The target was a bacterial mitomycin resistance protein.

Target sequence: MPKAETAALAKVLTDIPNIGASIAQDLHSVGINTPADVAHMDPLAVFEALRTPMGHRHDLCVLDTFMAAKKFMNGGPRQPWWDFTAERKALLAKHDRR

Starting nanobody (VHH) sequence: EVQLVESGGGVVQPGGSLRLSCAASGFTISFYIMAWYRQAAGIERELIASINLVGRGDYVDSVKGRFTISRDNSENTMYLQMNSLRAEDTGLYYCARKRTVRSRPDYWGQGTLVTVSS

Backbone model:
């Protein structure tokens, strides 16, 4: 499926850059159902909500993916998730990552 | 230790309003799906409202338009505003924490009693 060029063109979760079918399924499990939901989500809160049910699928790159998706849905450009690794490390240091 | 403490229950006439509160401790409320359940005499607890991670409420049909779930993340507290109360709304109201939309709650409060009577 082609990825949306802008937030306005994203109709379903998988239209969002970096969001594949598996991640979309995870988002649905915690009530994040639409691109509009992604625009309003807190990436850390969503990552933490998914952490325990997904077990071996909880790595920190998933948080980068959520940060990229939220930025895109708020008008940011298409960016790969790895552009957000530094910001994620700063976020976790501030949140007292454990 | 995770704790959920409900308050705001009481006796009210039909057509009246109540606001229930659920003060959470031991976890951050915005990282979970939070829910209100209701238990009438002789019936199992039923989910009546939930609030997801983006703050969107979802309701069973019997309370839609009358009840509003909300939360205040700075106070780590969830609320249920109940308007246009009916006799069938009588019961124990429980605050609950859920991991996913479809999972059973992993923590419950002790409940607050709501009685709607003439």
């Amino acid at each position: 499926m082609p990825k949306a060029e802008t937030a306005a063109l994203a109709k379903v979760l998988t239209d969002i850059p970096n969001i594949g079918a598996s991640i979309a399924q995870d988002l649905h499990s915690v009530g994040i159902n639409t691109p509009a939901d992604v625009a309003h989500m807190d990436p850390l809160a969503v990552f933490e909500a998914l952490r325990t049910p997904m077990g071996h699928r909880h790595d920190l790159c998933v948080l980068d993916t959520f940060m990229a998706a939220k930025k895109f849905m708020n008008g940011g450009p298409r960016q790969p998730w790895w552009d957000f690794t530094a910001e994620r490390k700063a976020l976790l240091a501030k949140h007292d990552r454990r | 230790e995770v704790q959920l403490v409900e308050s705001g229950g009481g006796v009210v006439q039909p057509g009246g309003s109540l606001r229930l509160s659920c003060a959470a401790s031991g976890f951050t409320i915005s990282f979970y799906i939070m829910a209100w359940y209701r238990q009438a005499a002789g019936i199992e607890r039923e989910l009546i409202a939930s609030i997801n991670l983006v703050g969107r409420g979802d309701y069973v049909d019997s309370v839609k338009g009358r009840f509003t779930i909300s939360r205040d993340n700075s106070e780590n507290t969830m609320y249920l505003q109940m308007n246009s109360l009916r006799a069938e709304d009588t019961g124990l109201y429980y605050c609950a924490r859920k991991r996913t939309v479809r999972s059973r709650p992993d923590y419950w409060g002790q409940g607050t009693l709501v009685t709607v009577s003439s």

All structures and binding outcomes described here were computed rather than measured.

## Mutant 1: R56Y

The binder was changed by R56Y in CDR2, where Arg56 had formed a salt bridge with target Asp37 and a hydrogen bond to the backbone of target Gly31. What followed was an impairment of predicted binding, and the starting design remained the reference. The mutant could not be placed reliably on the target. Tyrosine lacks the positive charge and flexible reach of arginine, so loss of the salt bridge was a likely cause.

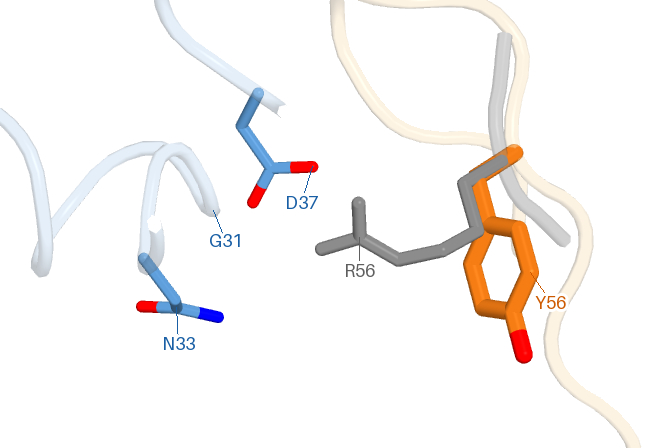
R56Y beside target Gly31, Asn33 and Asp37, with the old side chain in gray, the new one in orange and target residues in blue. Here and below, any dashes link polar atoms that lie close in one sampled model; the text follows the consensus of the predictions, so the two can differ.

## Mutant 2: N52H and V101N

This mutant combined N52H in CDR2 with V101N in CDR3. Binder Asn52 had hydrogen-bonded to the backbone of target Gly31, while binder Val101 had shared a main-chain hydrogen bond with target Ser29 and rested against target Val30. For the pair, predicted binding was lower. No dependable complex emerged. Histidine may have misplaced a hydrogen-bonding group, or asparagine may have been too polar for the valine contact, but the two effects could not be separated.

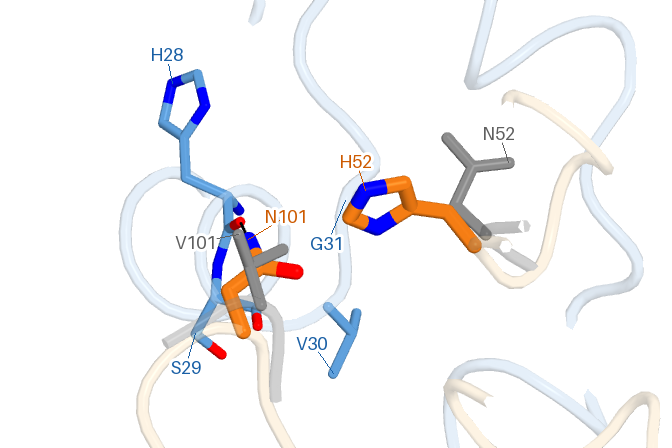
N52H and V101N with target His28, Ser29, Val30 and Gly31.

## Mutant 3: R99H

R99H replaced a CDR3 arginine that had only grazed target Val30, Ala49 and Thr52. The change seemed to hurt predicted binding. The binder's position became uncertain, and the faint original contacts did little to explain why. A rigid ring close to the backbone may have been harder to accommodate than a flexible chain.

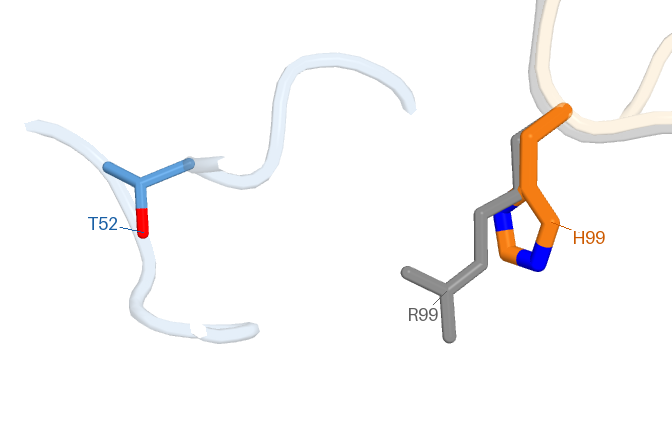
R99H next to target Thr52.

## Mutant 4: L53I

In CDR2, L53I exchanged a leucine that had lain against target Val46 for its isomer. The result was weaker modelled binding, with no well-defined arrangement of the two proteins. Leucine and isoleucine match in size and are both hydrophobic, but isoleucine branches nearer the backbone. The site therefore appeared to be sensitive to the shape of the side chain.

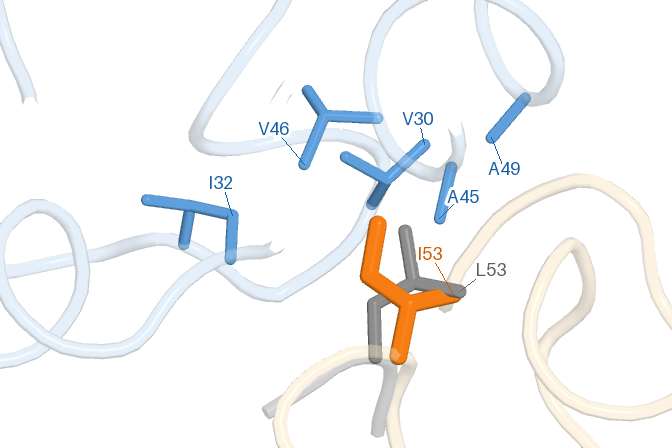
L53I among target Val30, Ile32, Ala45, Val46 and Ala49.

## Mutant 5: I33W

Binder Ile33, in CDR1, had made a nonpolar contact with target Val30, and I33W put the largest aromatic side chain in its place. For this change, computed binding to the target was lower, so the starting design still served as the reference. The tryptophan's contacts could not be established. Its indole ring was probably too bulky for the space beside the target valine.

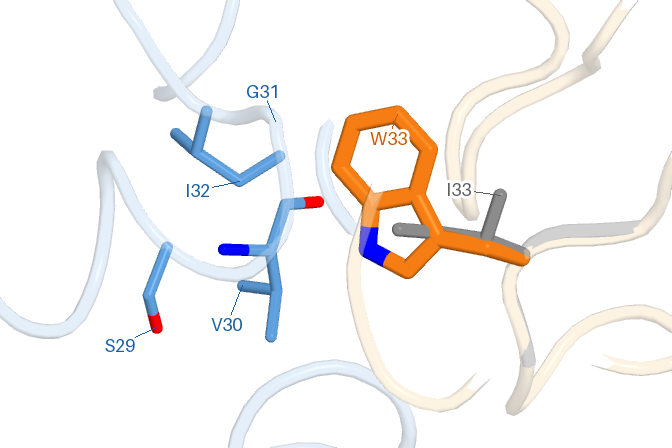
I33W laid onto the earlier design's pose, with target Ser29, Val30, Gly31 and Ile32.

## Mutant 6: R99Q

R99Q put a neutral amide in place of binder Arg99, which had brushed target Val30, Ala49 and Thr52. The change seemed to help predicted binding, and the mutant became the reference.

Gln99 itself made only light contact with target Val30 and Thr52. The gains lay elsewhere, as binder Leu53 now met target Ala49 and binder Thr100 met target Ser29. A shorter but still flexible side chain may have let both loops settle closer. Removal of the charge was unlikely to be the whole explanation, since histidine, also largely neutral, had fared worse than arginine.

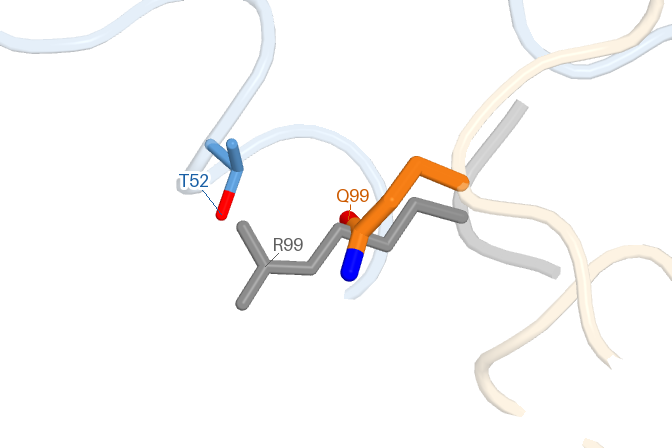
R99Q next to target Thr52.

## Mutant 7: I33T

The binder, now carrying Gln99, was changed by I33T at the isoleucine that leaned on target Val30. A large impairment of predicted binding followed, and the reference was kept. The modelled complex was too uncertain to interpret. Threonine retains the branching of isoleucine but is shorter and bears a hydroxyl, which presumably made a poor partner for the target's hydrocarbon side chain.

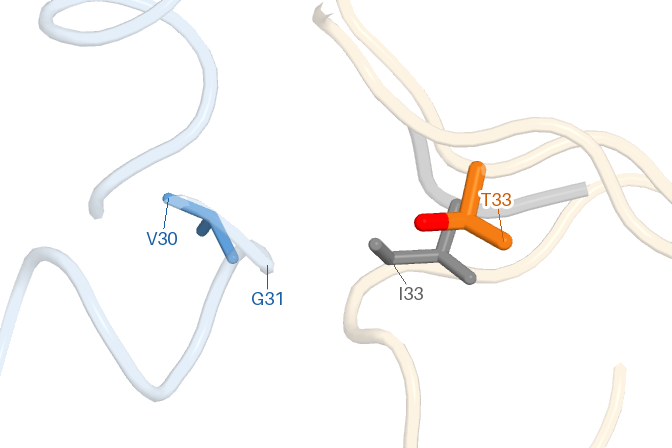
I33T with target Val30 and Gly31.

## Mutant 8: F31Y

F31Y added a hydroxyl to binder Phe31, a CDR1 residue whose ring had rested on target Ala45 and Glu48. For F31Y, predicted binding was higher, and the change joined R99Q in the reference.

Tyr31 preserved both ring contacts and added a hydrogen bond to target His95. The benefit probably came from reaching a polar partner at the tip of the ring while leaving the fit against the target helix intact.

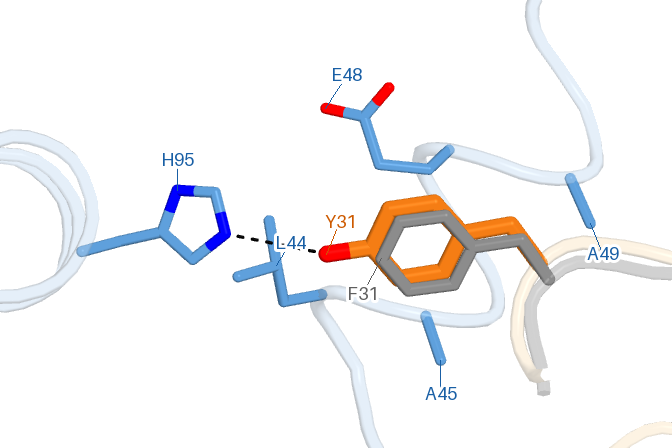
F31Y with target Leu44, Ala45, Glu48, Ala49 and His95.

## Mutant 9: I33V and G55D

I33V shortened the binder side chain that lay against target Val30, and G55D replaced a CDR2 glycine that had made no consistent contact with the target. Together the changes seemed to help predicted binding greatly, and both were carried into the reference.

Val33 only skimmed target Val30, and Asp55 found no regular partner on the target. Binder Leu53, however, gained a main-chain hydrogen bond with target Val30 and a contact with target Ala45. A smaller, still nonpolar residue at position 33 may have let CDR2 approach more closely, or aspartate may have favored a suitable loop conformation. Neither change was tested alone, so the credit belonged to the pair.

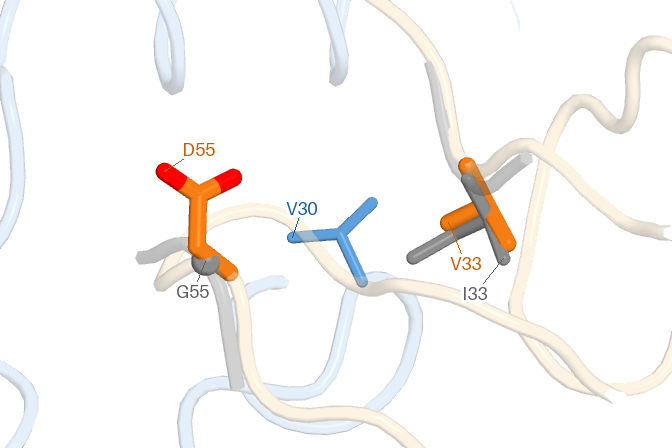
I33V and G55D with target Val30.

## Mutant 10: V101Y

The binder was changed by V101Y, at a valine that had nestled against target Ser29 and Val30 and formed a backbone hydrogen bond with that serine. The consequence for predicted binding was a severe impairment. No trustworthy binding geometry was obtained. Although tyrosine could in principle make the same backbone bond, its large ring may have kept CDR3 from coming close enough.

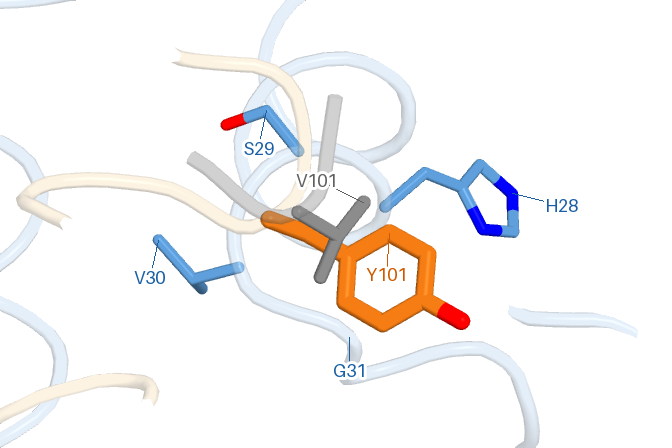
V101Y with target His28, Ser29, Val30 and Gly31.

## Mutant 11: L53H

L53H replaced binder Leu53, which by now touched target Val30, Ala45 and Ala49 and shared a main-chain hydrogen bond with the first of these. For this mutant, modelled binding was far lower. Its orientation on the target was unresolved. A flat, polar imidazole was probably ill suited to a patch of methyl groups, where burial would cost it hydrogen bonds to water with little in return.

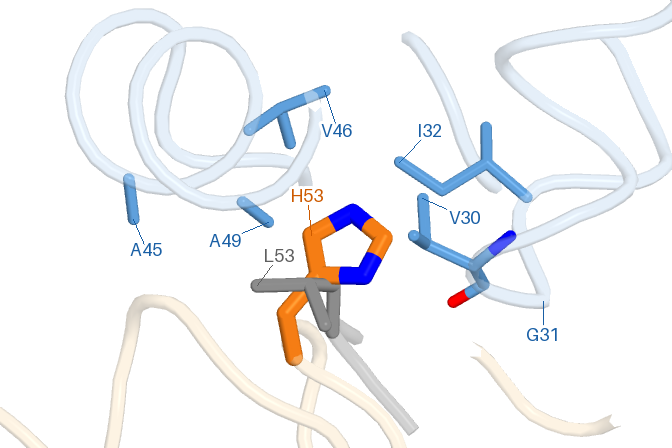
L53H laid onto the earlier design's pose, with target Val30, Ala45, Val46 and Ala49 among the residues drawn.

## Mutant 12: V33S

V33S placed a small polar residue at binder position 33, where valine had made only glancing contact with target Val30. The change appeared to hurt predicted binding badly, and no credible complex was found. So light a contact did not by itself account for the loss. Taken with the threonine result, it suggested that this position needed nonpolar character, perhaps to support the neighboring binder loops as well as to meet the target.

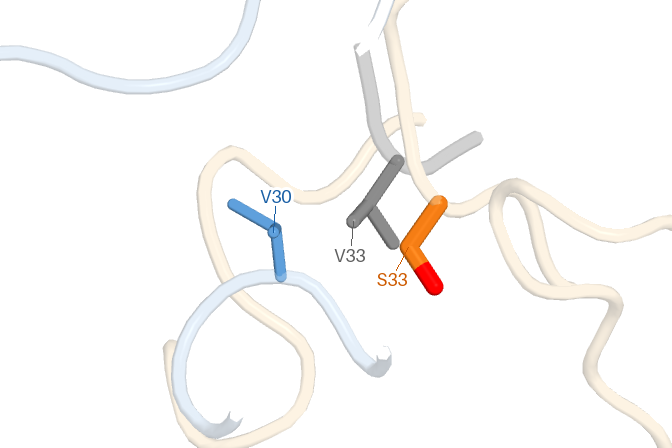
V33S next to target Val30.

## Mutant 13: K98M

K98M removed the charge of binder Lys98, a CDR3 residue with no persistent target contact. What followed was a large loss of predicted binding, and the mutant could not be positioned with any certainty. The interface contacts offered no explanation. The lysine may have helped to hold CDR3 in shape through interactions within the binder.

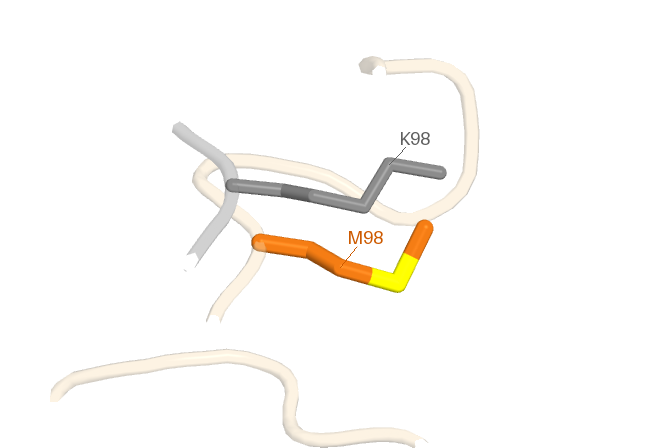
K98M, with no target residue close enough to be drawn.

## Mutant 14: N52I

Binder Asn52 had sat against target Gly31 and hydrogen-bonded to its backbone, and N52I substituted a hydrocarbon of similar size. For N52I, computed binding was much lower.

Ile52 still touched target Gly31, but the hydrogen bond was gone. Binder Leu53 also lost its main-chain bond to target Val30 and its contact with target Ala45, while binder Thr100 parted from target Pro53. The asparagine thus appeared to align the binder on the target loop, with other contacts depending on that alignment.

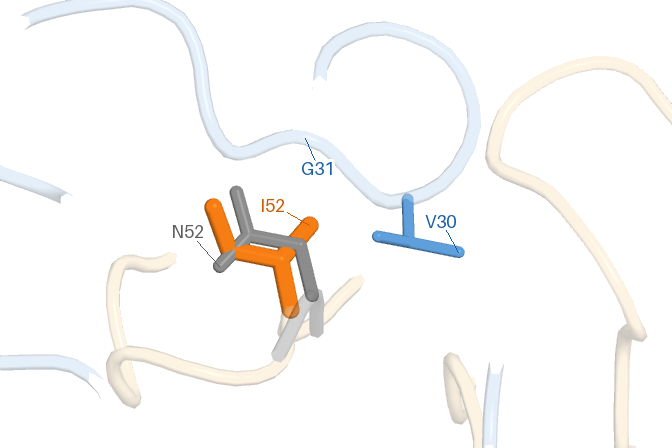
N52I with target Val30 and Gly31.

## Mutant 15: T28V and L53Y

T28V altered a CDR1 threonine that had no lasting contact with the target. It came with L53Y, at the leucine that fitted among target Val30, Ala45 and Ala49 and bonded to the Val30 backbone. The two changes seemed to hurt predicted binding severely, leaving the binding mode undefined. Crowding by tyrosine was the more plausible cause, given the other results at position 53, although a contribution from T28V could not be excluded.

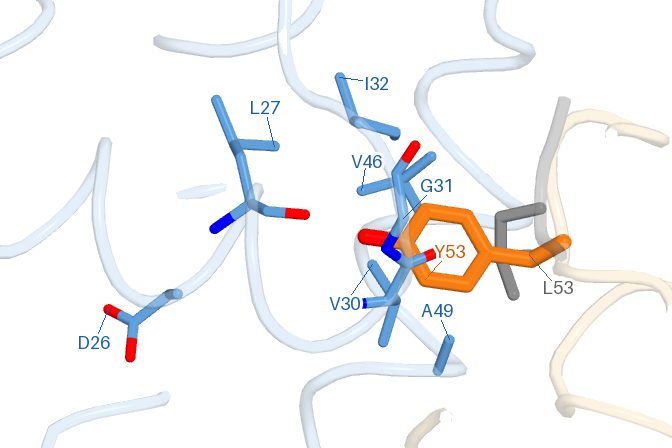
L53Y laid onto the earlier design's pose, with target Leu27, Val30, Ile32, Val46 and Ala49 among the residues drawn.

## Mutant 16: V101D

The binder was changed by V101D, which put a carboxylate where valine had contacted target Ser29 and Val30 and bonded to the Ser29 backbone. Predicted binding was greatly impaired, and the reference stood. The new contacts could not be assigned. Burying a charge against target Val30 would be costly, which, alongside the tyrosine result, pointed to a preference for a compact nonpolar residue.

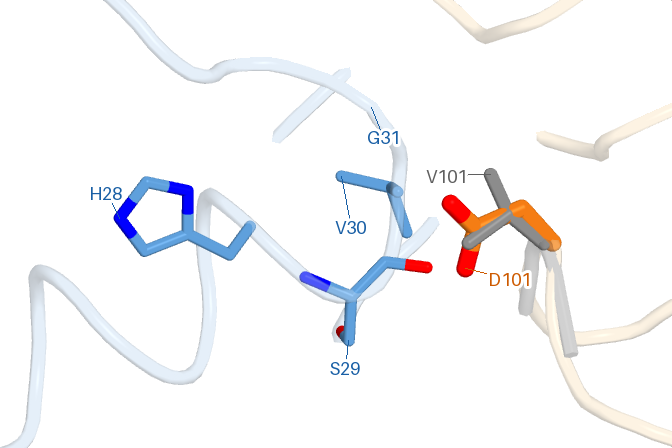
V101D laid onto the earlier design's pose, with target His28, Ser29, Val30 and Gly31.

## What the predictions favored

The best design overall was mutant 9, which carried F31Y, I33V, G55D and R99Q. Its predicted binding was far better than that of the starting design, and its interface was modelled with confidence.

Final sequence: EVQLVESGGGVVQPGGSLRLSCAASGFTISYYVMAWYRQAAGIERELIASINLVDRGDYVDSVKGRFTISRDNSENTMYLQMNSLRAEDTGLYYCARKQTVRSRPDYWGQGTLVTVSS

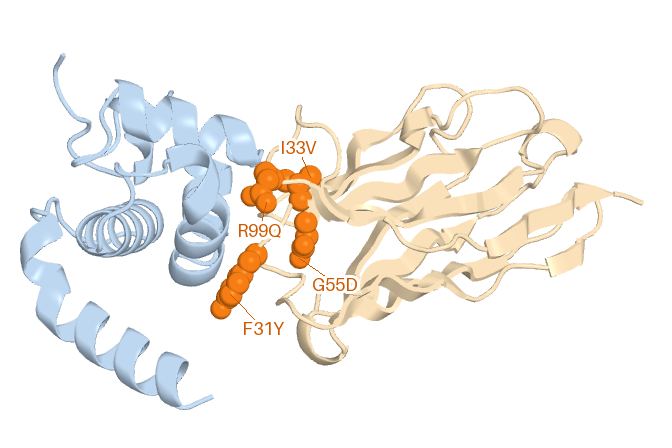
The whole final complex, with the target in pale blue, the binder in pale orange and the side chains that differ from the start as orange spheres.

The predictions favored a binder that hydrogen-bonded to the target backbone from Ser29 to Gly31 and covered the adjacent nonpolar surface with closely fitting side chains. CDR2 carried much of this interface. It called for the amide of Asn52 at target Gly31, the particular shape of Leu53 among target Val30, Ala45 and Ala49, and the positive charge of Arg56 opposite target Asp37. Binder Val54, which was never varied, lay against target Asp37 and Met41.

In CDR1, tyrosine was preferred at position 31, where it could cover target Ala45 and Glu48 and reach target His95. Binder position 33 suited a modest aliphatic residue, with valine doing best in the company of Asp55. In CDR3, the favored arrangement placed a flexible, neutral Gln99 at target Thr52, Thr100 at target Ser29 and Pro53, and a compact Val101 at target Ser29 and Val30.

The changes to avoid, by these predictions, were bulky rings or polar groups at binder positions 33, 53 and 101, altered branching at 53, histidine at 99, and removal of the hydrogen bond at 52 or the salt bridge at 56. Binder Lys98 was also better retained, even though it made no consistent contact with the target.